The target is a PaaI family thioesterase from Evtepia sp.

Target sequence: MNDNEMMRRVAAGIQNQSFGKLLGLQVEEAEEGRVVISCQKRDDLLQQTGLLHGGVTGALCEAAAGYAGLTVLPEGSSVIGVEYKINFLRAITTDKAYAVAKVIKRGKQLLVMDVEAFNEGSDKVAAKMIFTGTPTQG

Starting nanobody, numbered sequentially along the chain: QVQLQESGGGLVQPGGSLRLSCIASGRTSSIKYMGWFRQVPGKERTFVSGIYLYDGRTYYVNSVKGRFTISRDRAKNTVYLQMNSLKPEDTAVYYCAAREGFPKYDYWGQGTQVTVSS

All structures and binding changes here are computational predictions, not observations.

The first mutant is Tyr52His+Phe102Arg. The binder's Tyr52, in CDR2, lies against target Glu28 and Glu29 and hydrogen-bonds to the latter, while Phe102, in CDR3, rests on target Val36, Tyr98, Val100 and Phe118. Predicted affinity drops sharply, and no reliable binding mode emerges. Putting a charge on that hydrophobic patch is probably costly, though either mutation could be responsible.

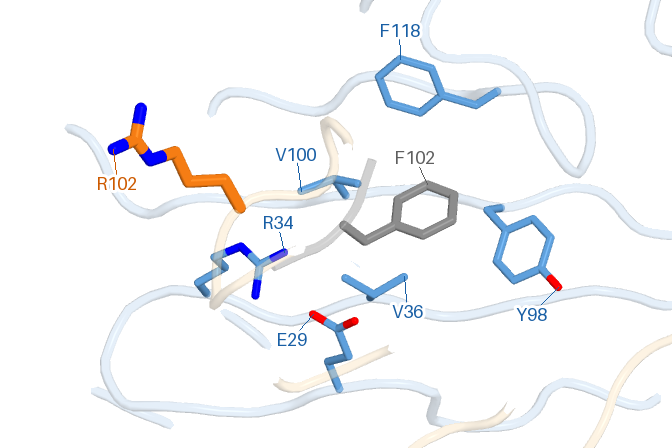
Phe102Arg, overlaid on the parent pose, near target Val36, Tyr98, Val100 and Phe118 (old side chain gray, new orange, target blue). In every panel, a dashed line is a polar contact in that particular model; some don't hold up in repeat predictions, and the text doesn't count them.

Next is Tyr52Phe+Tyr59Leu+Gly101Ser. Besides Tyr52, this replaces CDR2's Tyr59, which hydrogen-bonds to target Glu28 and leans on Lys96, and CDR3's Gly101, which grazes target Glu29 and Arg34. The modelled grip loosens greatly, leaving the placement uncertain. Both hydroxyls facing the glutamates are gone, which may contribute.

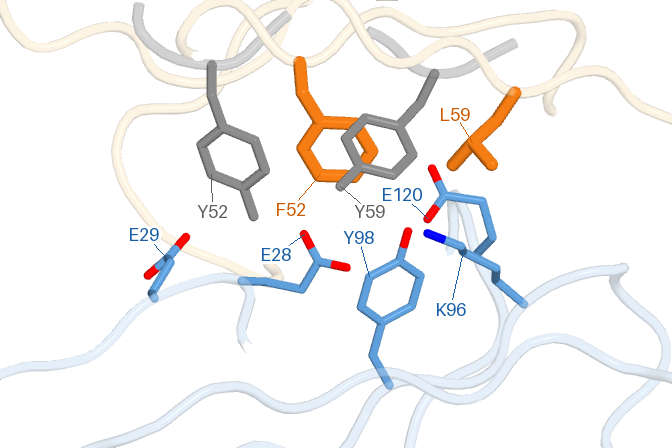
Tyr59Leu and Tyr52Phe with target Glu28, Glu29 and Lys96.

Tyr52Phe+Arg57Gln+Gly101Lys also changes CDR2's Arg57, which forms a salt bridge with target Glu28 and hydrogen-bonds to the nearby backbone. Relative to the parent sequence, it is predicted to strongly disfavor complex formation. There is no dependable structure to inspect, but neutral glutamine cannot keep that salt bridge.

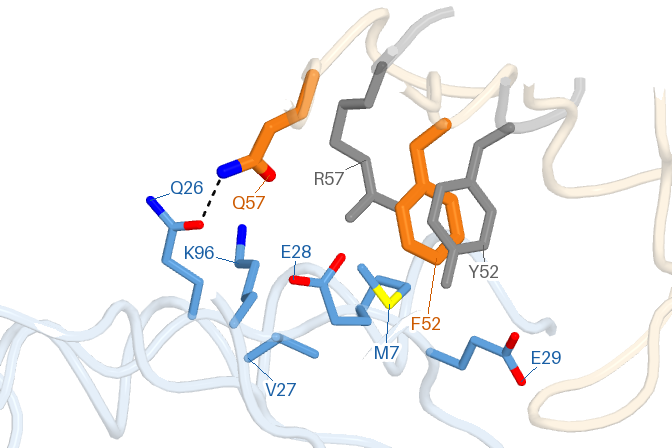
Tyr52Phe and Arg57Gln with target Val27, Glu28 and Glu29.

Phe102Val+Pro103His alters both the ring on the hydrophobic patch and the proline that sits against target Phe118 and Asp123. Computed affinity falls a long way, with no convincing complex. Valine may be too short to cover the patch, and losing proline may make the loop floppier.

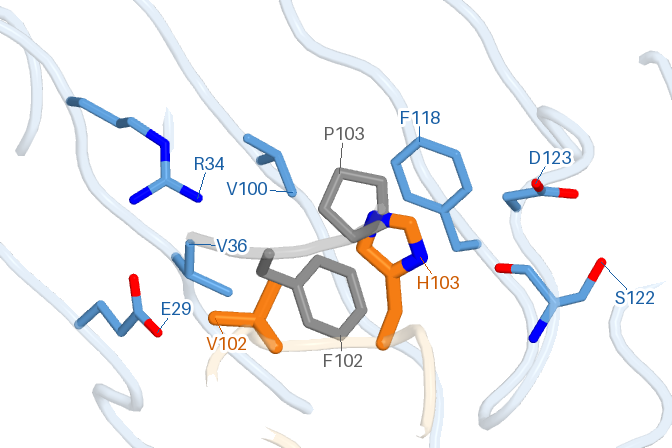
Phe102Val and Pro103His with target Val36, Val100, Phe118 and Asp123.

Tyr52Asn+Tyr54His swaps two CDR2 tyrosines, the one on the target's glutamates and one that touches and hydrogen-bonds to target Asn4. The predicted grip loosens, and the binder's position becomes unclear. Both replacements can hydrogen-bond, but their shorter reach may not suit these partners.

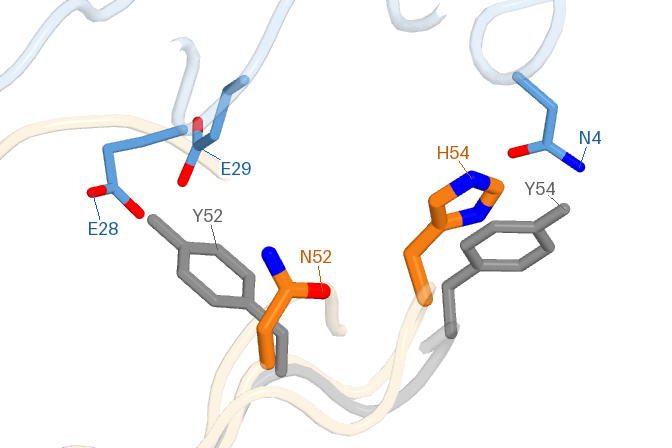
Tyr52Asn and Tyr54His, overlaid on the parent pose, near target Asn4, Glu28 and Glu29.

Tyr54Leu changes only the residue on target Asn4. Compared with the parent sequence, it disfavors the modelled complex and yields no trustworthy pose. A purely hydrophobic side chain may be a poor fit at this polar spot.

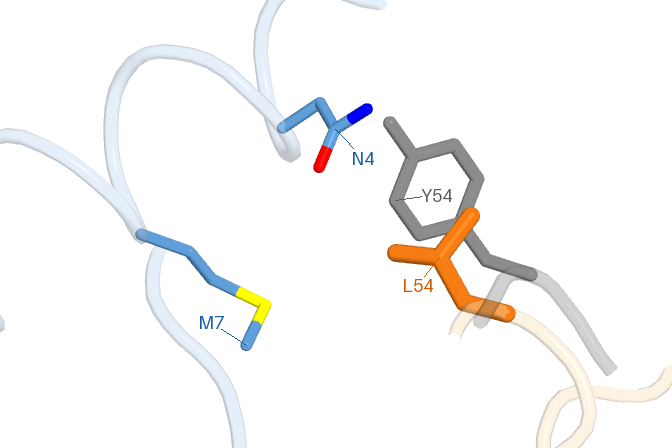
Tyr54Leu with target Asn4 and Met7.

Lys32His+Pro103Leu replaces a CDR1 lysine that pairs with target Glu31, though close to the positive Arg34, plus the proline on target Phe118. Expected affinity is much lower, and the docking is unresolved. Leucine is still hydrophobic, so the lost backbone constraint or the lost charge may be the problem.

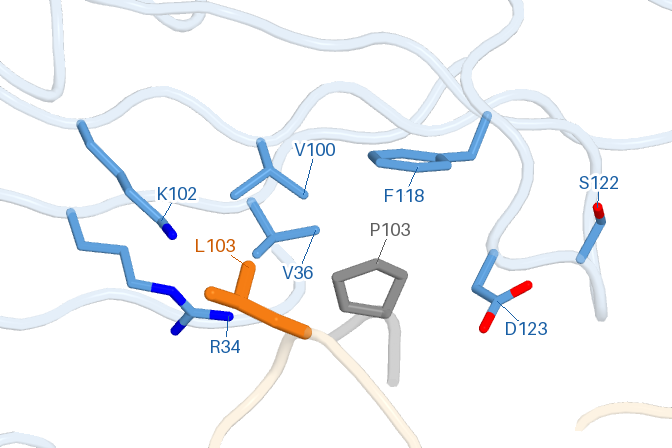
Pro103Leu, overlaid on the parent pose, near target Phe118 and Asp123.

Tyr52His+Tyr54Phe+Arg57Lys makes fairly conservative swaps at CDR2's contacts with target Asn4, Glu28 and Glu29. The computed grip weakens considerably, without a settled pose. Lysine keeps the charge but not arginine's spread of hydrogen-bond donors, one of several possible costs.

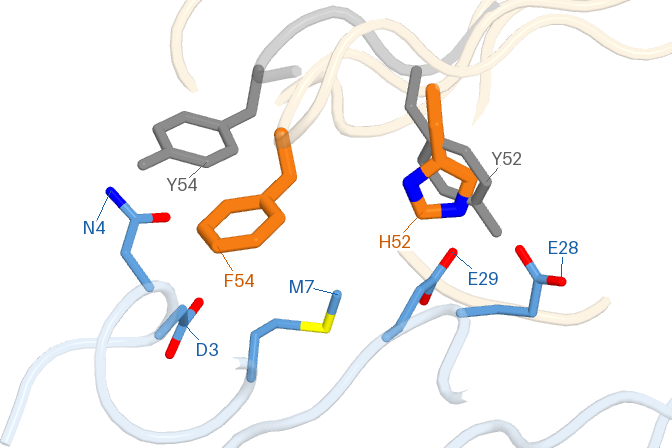
Tyr52His and Tyr54Phe, overlaid on the parent pose, near target Asn4, Glu28 and Glu29.

Tyr52Arg+Pro103Ile again changes the residues on the target's glutamates and on its Phe118. Against the parent sequence, complex formation is predicted to be far less favorable, and no clear arrangement appears. Arginine looks complementary to glutamate, but any such benefit seems outweighed by losing the ring, the proline or both.

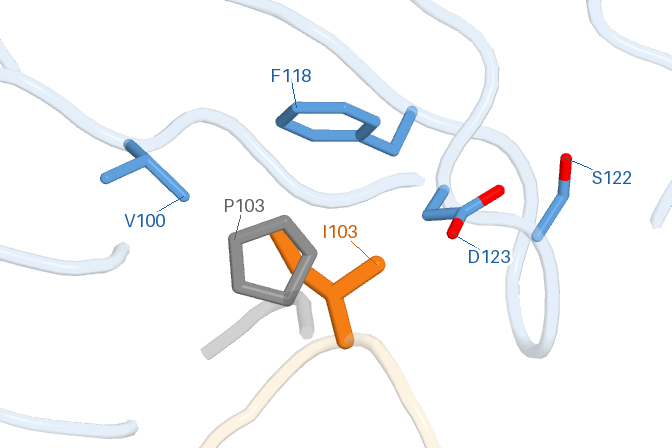
Pro103Ile with target Val100, Phe118 and Asp123.

Leu53Ile+Tyr54Gly+Arg99Phe involves a CDR2 leucine with no lasting target contact, the tyrosine on target Asn4, and a CDR3 arginine salt-bridged to target Glu29. Predicted affinity decreases steeply, with the pose in doubt. Phenylalanine cannot pair with a carboxylate, which is a plausible contributor.

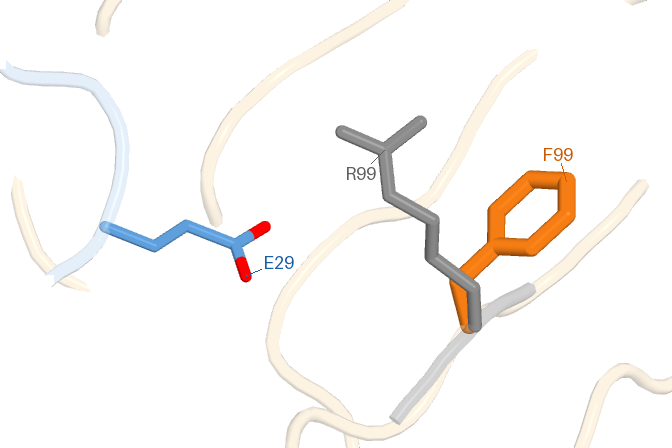
Arg99Phe, overlaid on the parent pose, near target Glu29.

Met34Val+Tyr54Ser combines a CDR1 position that makes no steady target contact with the tyrosine on target Asn4. The modelled grip tightens greatly, and this mutant becomes the parent sequence. Neither new residue holds a contact, so the interface doesn't explain the gain, and either mutation could be behind it. The Asn4 hydrogen bond is apparently dispensable.

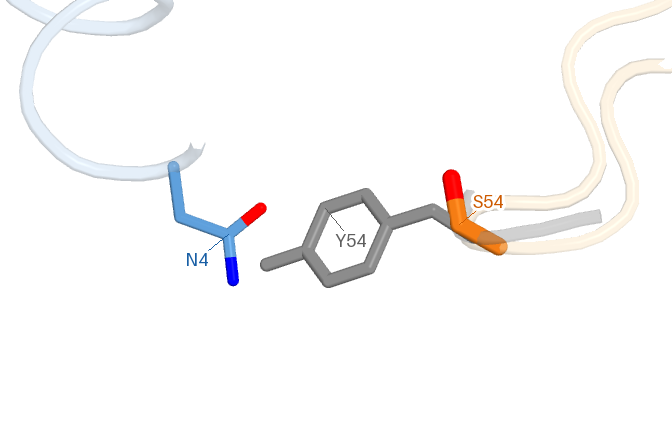
Tyr54Ser with target Asn4.

In Tyr59Leu+Gly101Lys+Lys104Gln, the old tyrosine now rests on target Lys96, the glycine brushes target Glu29 and Arg34, and CDR3's Lys104 skims target Asp123. Predicted complex formation is essentially unaffected, so the parent sequence stays. Leu59 keeps the Lys96 contact and Gln104 remains peripheral. Lys101 bridges to target Glu31 and lies along the like-charged Arg34, while Tyr52 loses its hydrogen bond to target Glu29. Gains and losses may cancel.

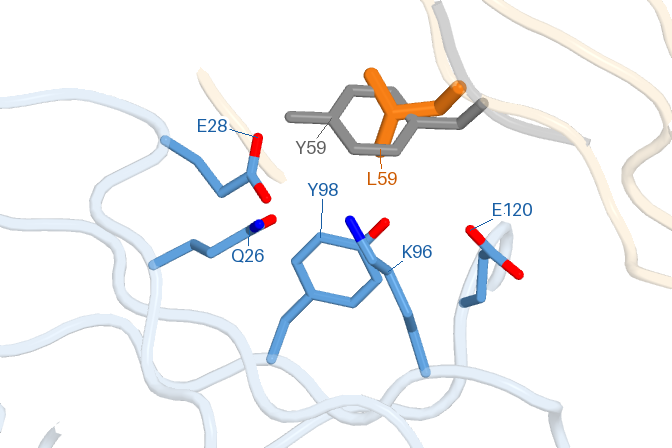
Tyr59Leu with target Glu28, Lys96 and Tyr98.

Lys32Thr+Arg99His+Pro103Asp replaces a lysine now only just reaching target Glu31, the arginine paired with target Glu29, and the proline on target Phe118 and Asp123. Computed affinity plunges, and no credible complex forms. The mutant sheds positive charge against an acidic surface and would put a carboxylate beside Asp123, both probably unfavorable.

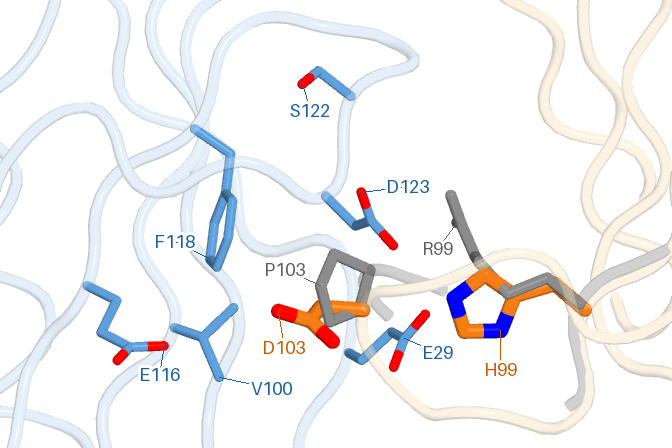
Pro103Asp and Arg99His, overlaid on the parent pose, near target Glu29, Phe118 and Asp123.

Tyr59Val+Phe102Ile changes the rings on target Lys96 and on the hydrophobic patch. The expected grip is far looser, with no well-defined pose. Isoleucine is hydrophobic but branched, so the patch may need a broad, flat ring, although Val59 could share the blame.

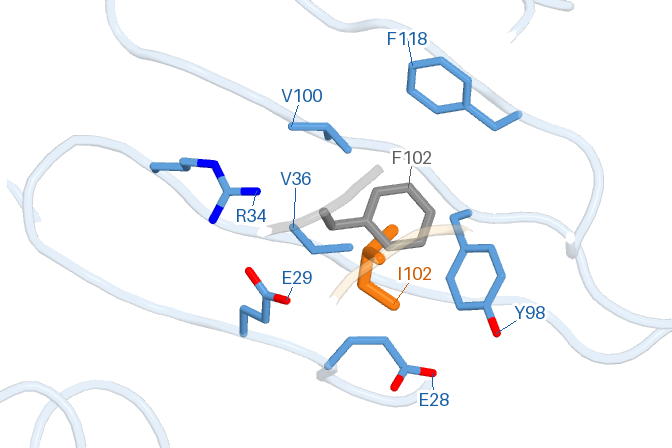
Phe102Ile with target Val36, Tyr98, Val100 and Phe118.

Asp55Asn+Tyr59Leu+Gly101Lys revisits the tyrosine on target Lys96 and the glycine near target Arg34, adding a CDR2 aspartate with no stable contact. It is predicted to favor complex formation over the parent sequence, and replaces it. Lys101 again pairs with target Glu31 and lies on Arg34, Leu59 makes only glancing contacts, and Asn55 makes no steady ones. The earlier mutant carrying Leu59 and Lys101 broke even, so the difference lies in neutralizing Asp55, keeping Lys104, or both. Either leaves the binder more positive, which may suit this acidic face.

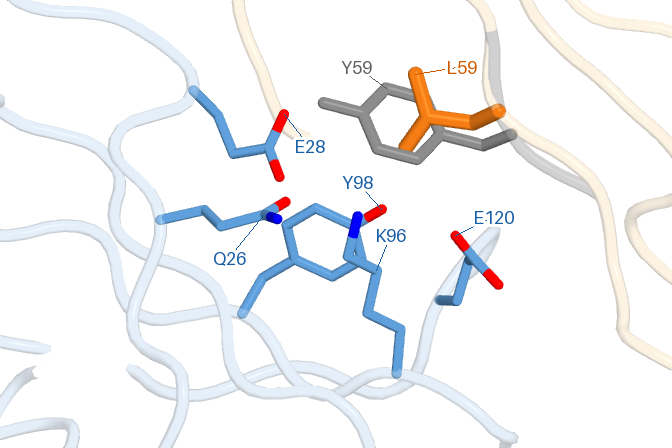
Tyr59Leu with target Glu28, Lys96, Tyr98 and Glu120.

Tyr52Phe+Arg57Asp alters the ring on the target's glutamates and the arginine that pairs with target Glu28, close to Lys96. Modelled affinity decreases dramatically, and the placement is unreliable. Tyr52 has already lost its hydrogen bond in this parent, so repulsion between Asp57 and target Glu28 is the likelier cause.

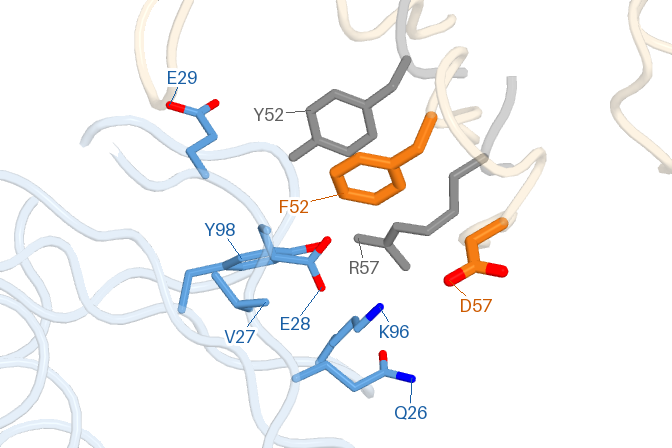
Tyr52Phe and Arg57Asp with target Glu28, Glu29 and Lys96.

Tyr33Phe removes a hydroxyl from a CDR1 residue with no persistent target contact. The predicted grip tightens, and the mutation is carried forward. Phe33 makes no steady contact either, but the binder's Arg57 gains a hydrogen bond to target Gln26. The effect is presumably indirect, perhaps through how the loops settle.

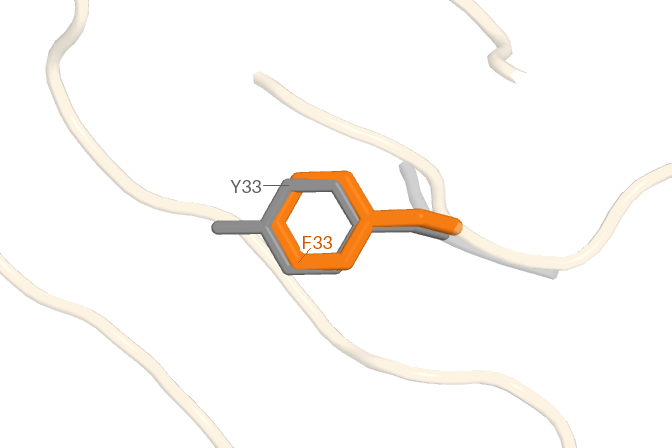
Tyr33Phe, with no target residue close enough to draw.

Tyr52Lys+Phe102Arg replaces the rings on the target's glutamates and hydrophobic patch. Relative to the parent sequence, it heavily disfavors the computed complex. The binder shifts, and Lys52 hardly reaches target Glu28. Arg102 keeps a backbone hydrogen bond to target Arg34 and engages Tyr98, but leaves Val36, Val100 and Phe118. Arg57 and Arg99 lose their salt bridges, which a new one from framework Glu44 to target Arg90 apparently cannot offset. Extra positive charge seems a poor substitute for these rings.

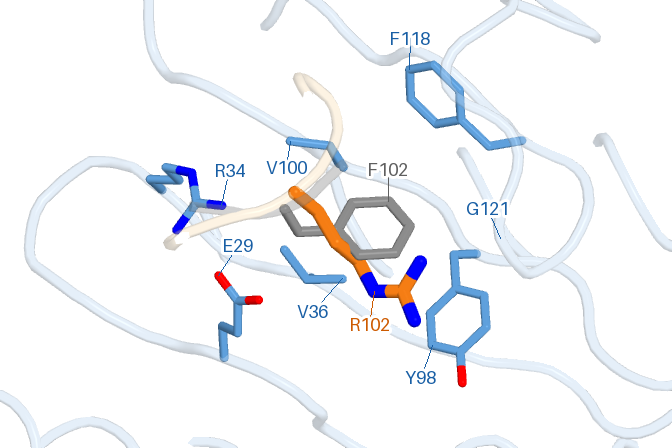
Phe102Arg with target Arg34, Val36, Tyr98, Val100 and Phe118.

The best design overall is Tyr33Phe+Met34Val+Tyr54Ser+Asp55Asn+Tyr59Leu+Gly101Lys, with a confidently modelled interface and much stronger predicted binding than the start.

Final sequence: QVQLQESGGGLVQPGGSLRLSCIASGRTSSIKFVGWFRQVPGKERTFVSGIYLSNGRTLYVNSVKGRFTISRDRAKNTVYLQMNSLKPEDTAVYYCAAREKFPKYDYWGQGTQVTVSS

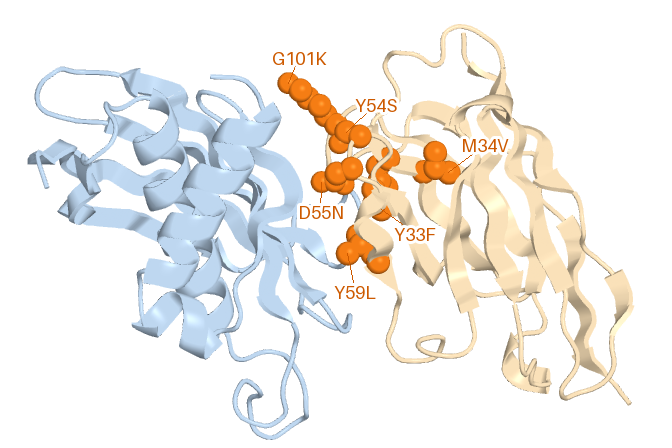
The final complex, with the target pale blue, the binder pale orange and the mutated side chains as orange spheres.

For this target, the predictions favor a binder that covers the hydrophobic patch and complements the acidic strand beside it. That means an aromatic ring at binder position 102, on target Val36, Tyr98, Val100 and Phe118, followed by Pro103. It also means Tyr52 lying over target Glu28 and Glu29, with Arg57 and Arg99 pairing with those glutamates, respectively. Every mutant altering one of these binder positions fares worse, though none was changed alone, so their individual weights are uncertain.

Lysine at binder position 101 can add a salt bridge to target Glu31. In the framework, Phe37, Phe47 and Asn62 support the interface at target Gly121, Glu120 and Asp95, respectively. Binder position 59 tolerates leucine, position 54 accepts serine alongside Val34 but does poorly with leucine, and phenylalanine at 33 helps without a direct contact.

The predictions argue against charged or branched aliphatic residues at binder position 102, against replacing the proline, and against acidic side chains facing target Glu28 or Asp123.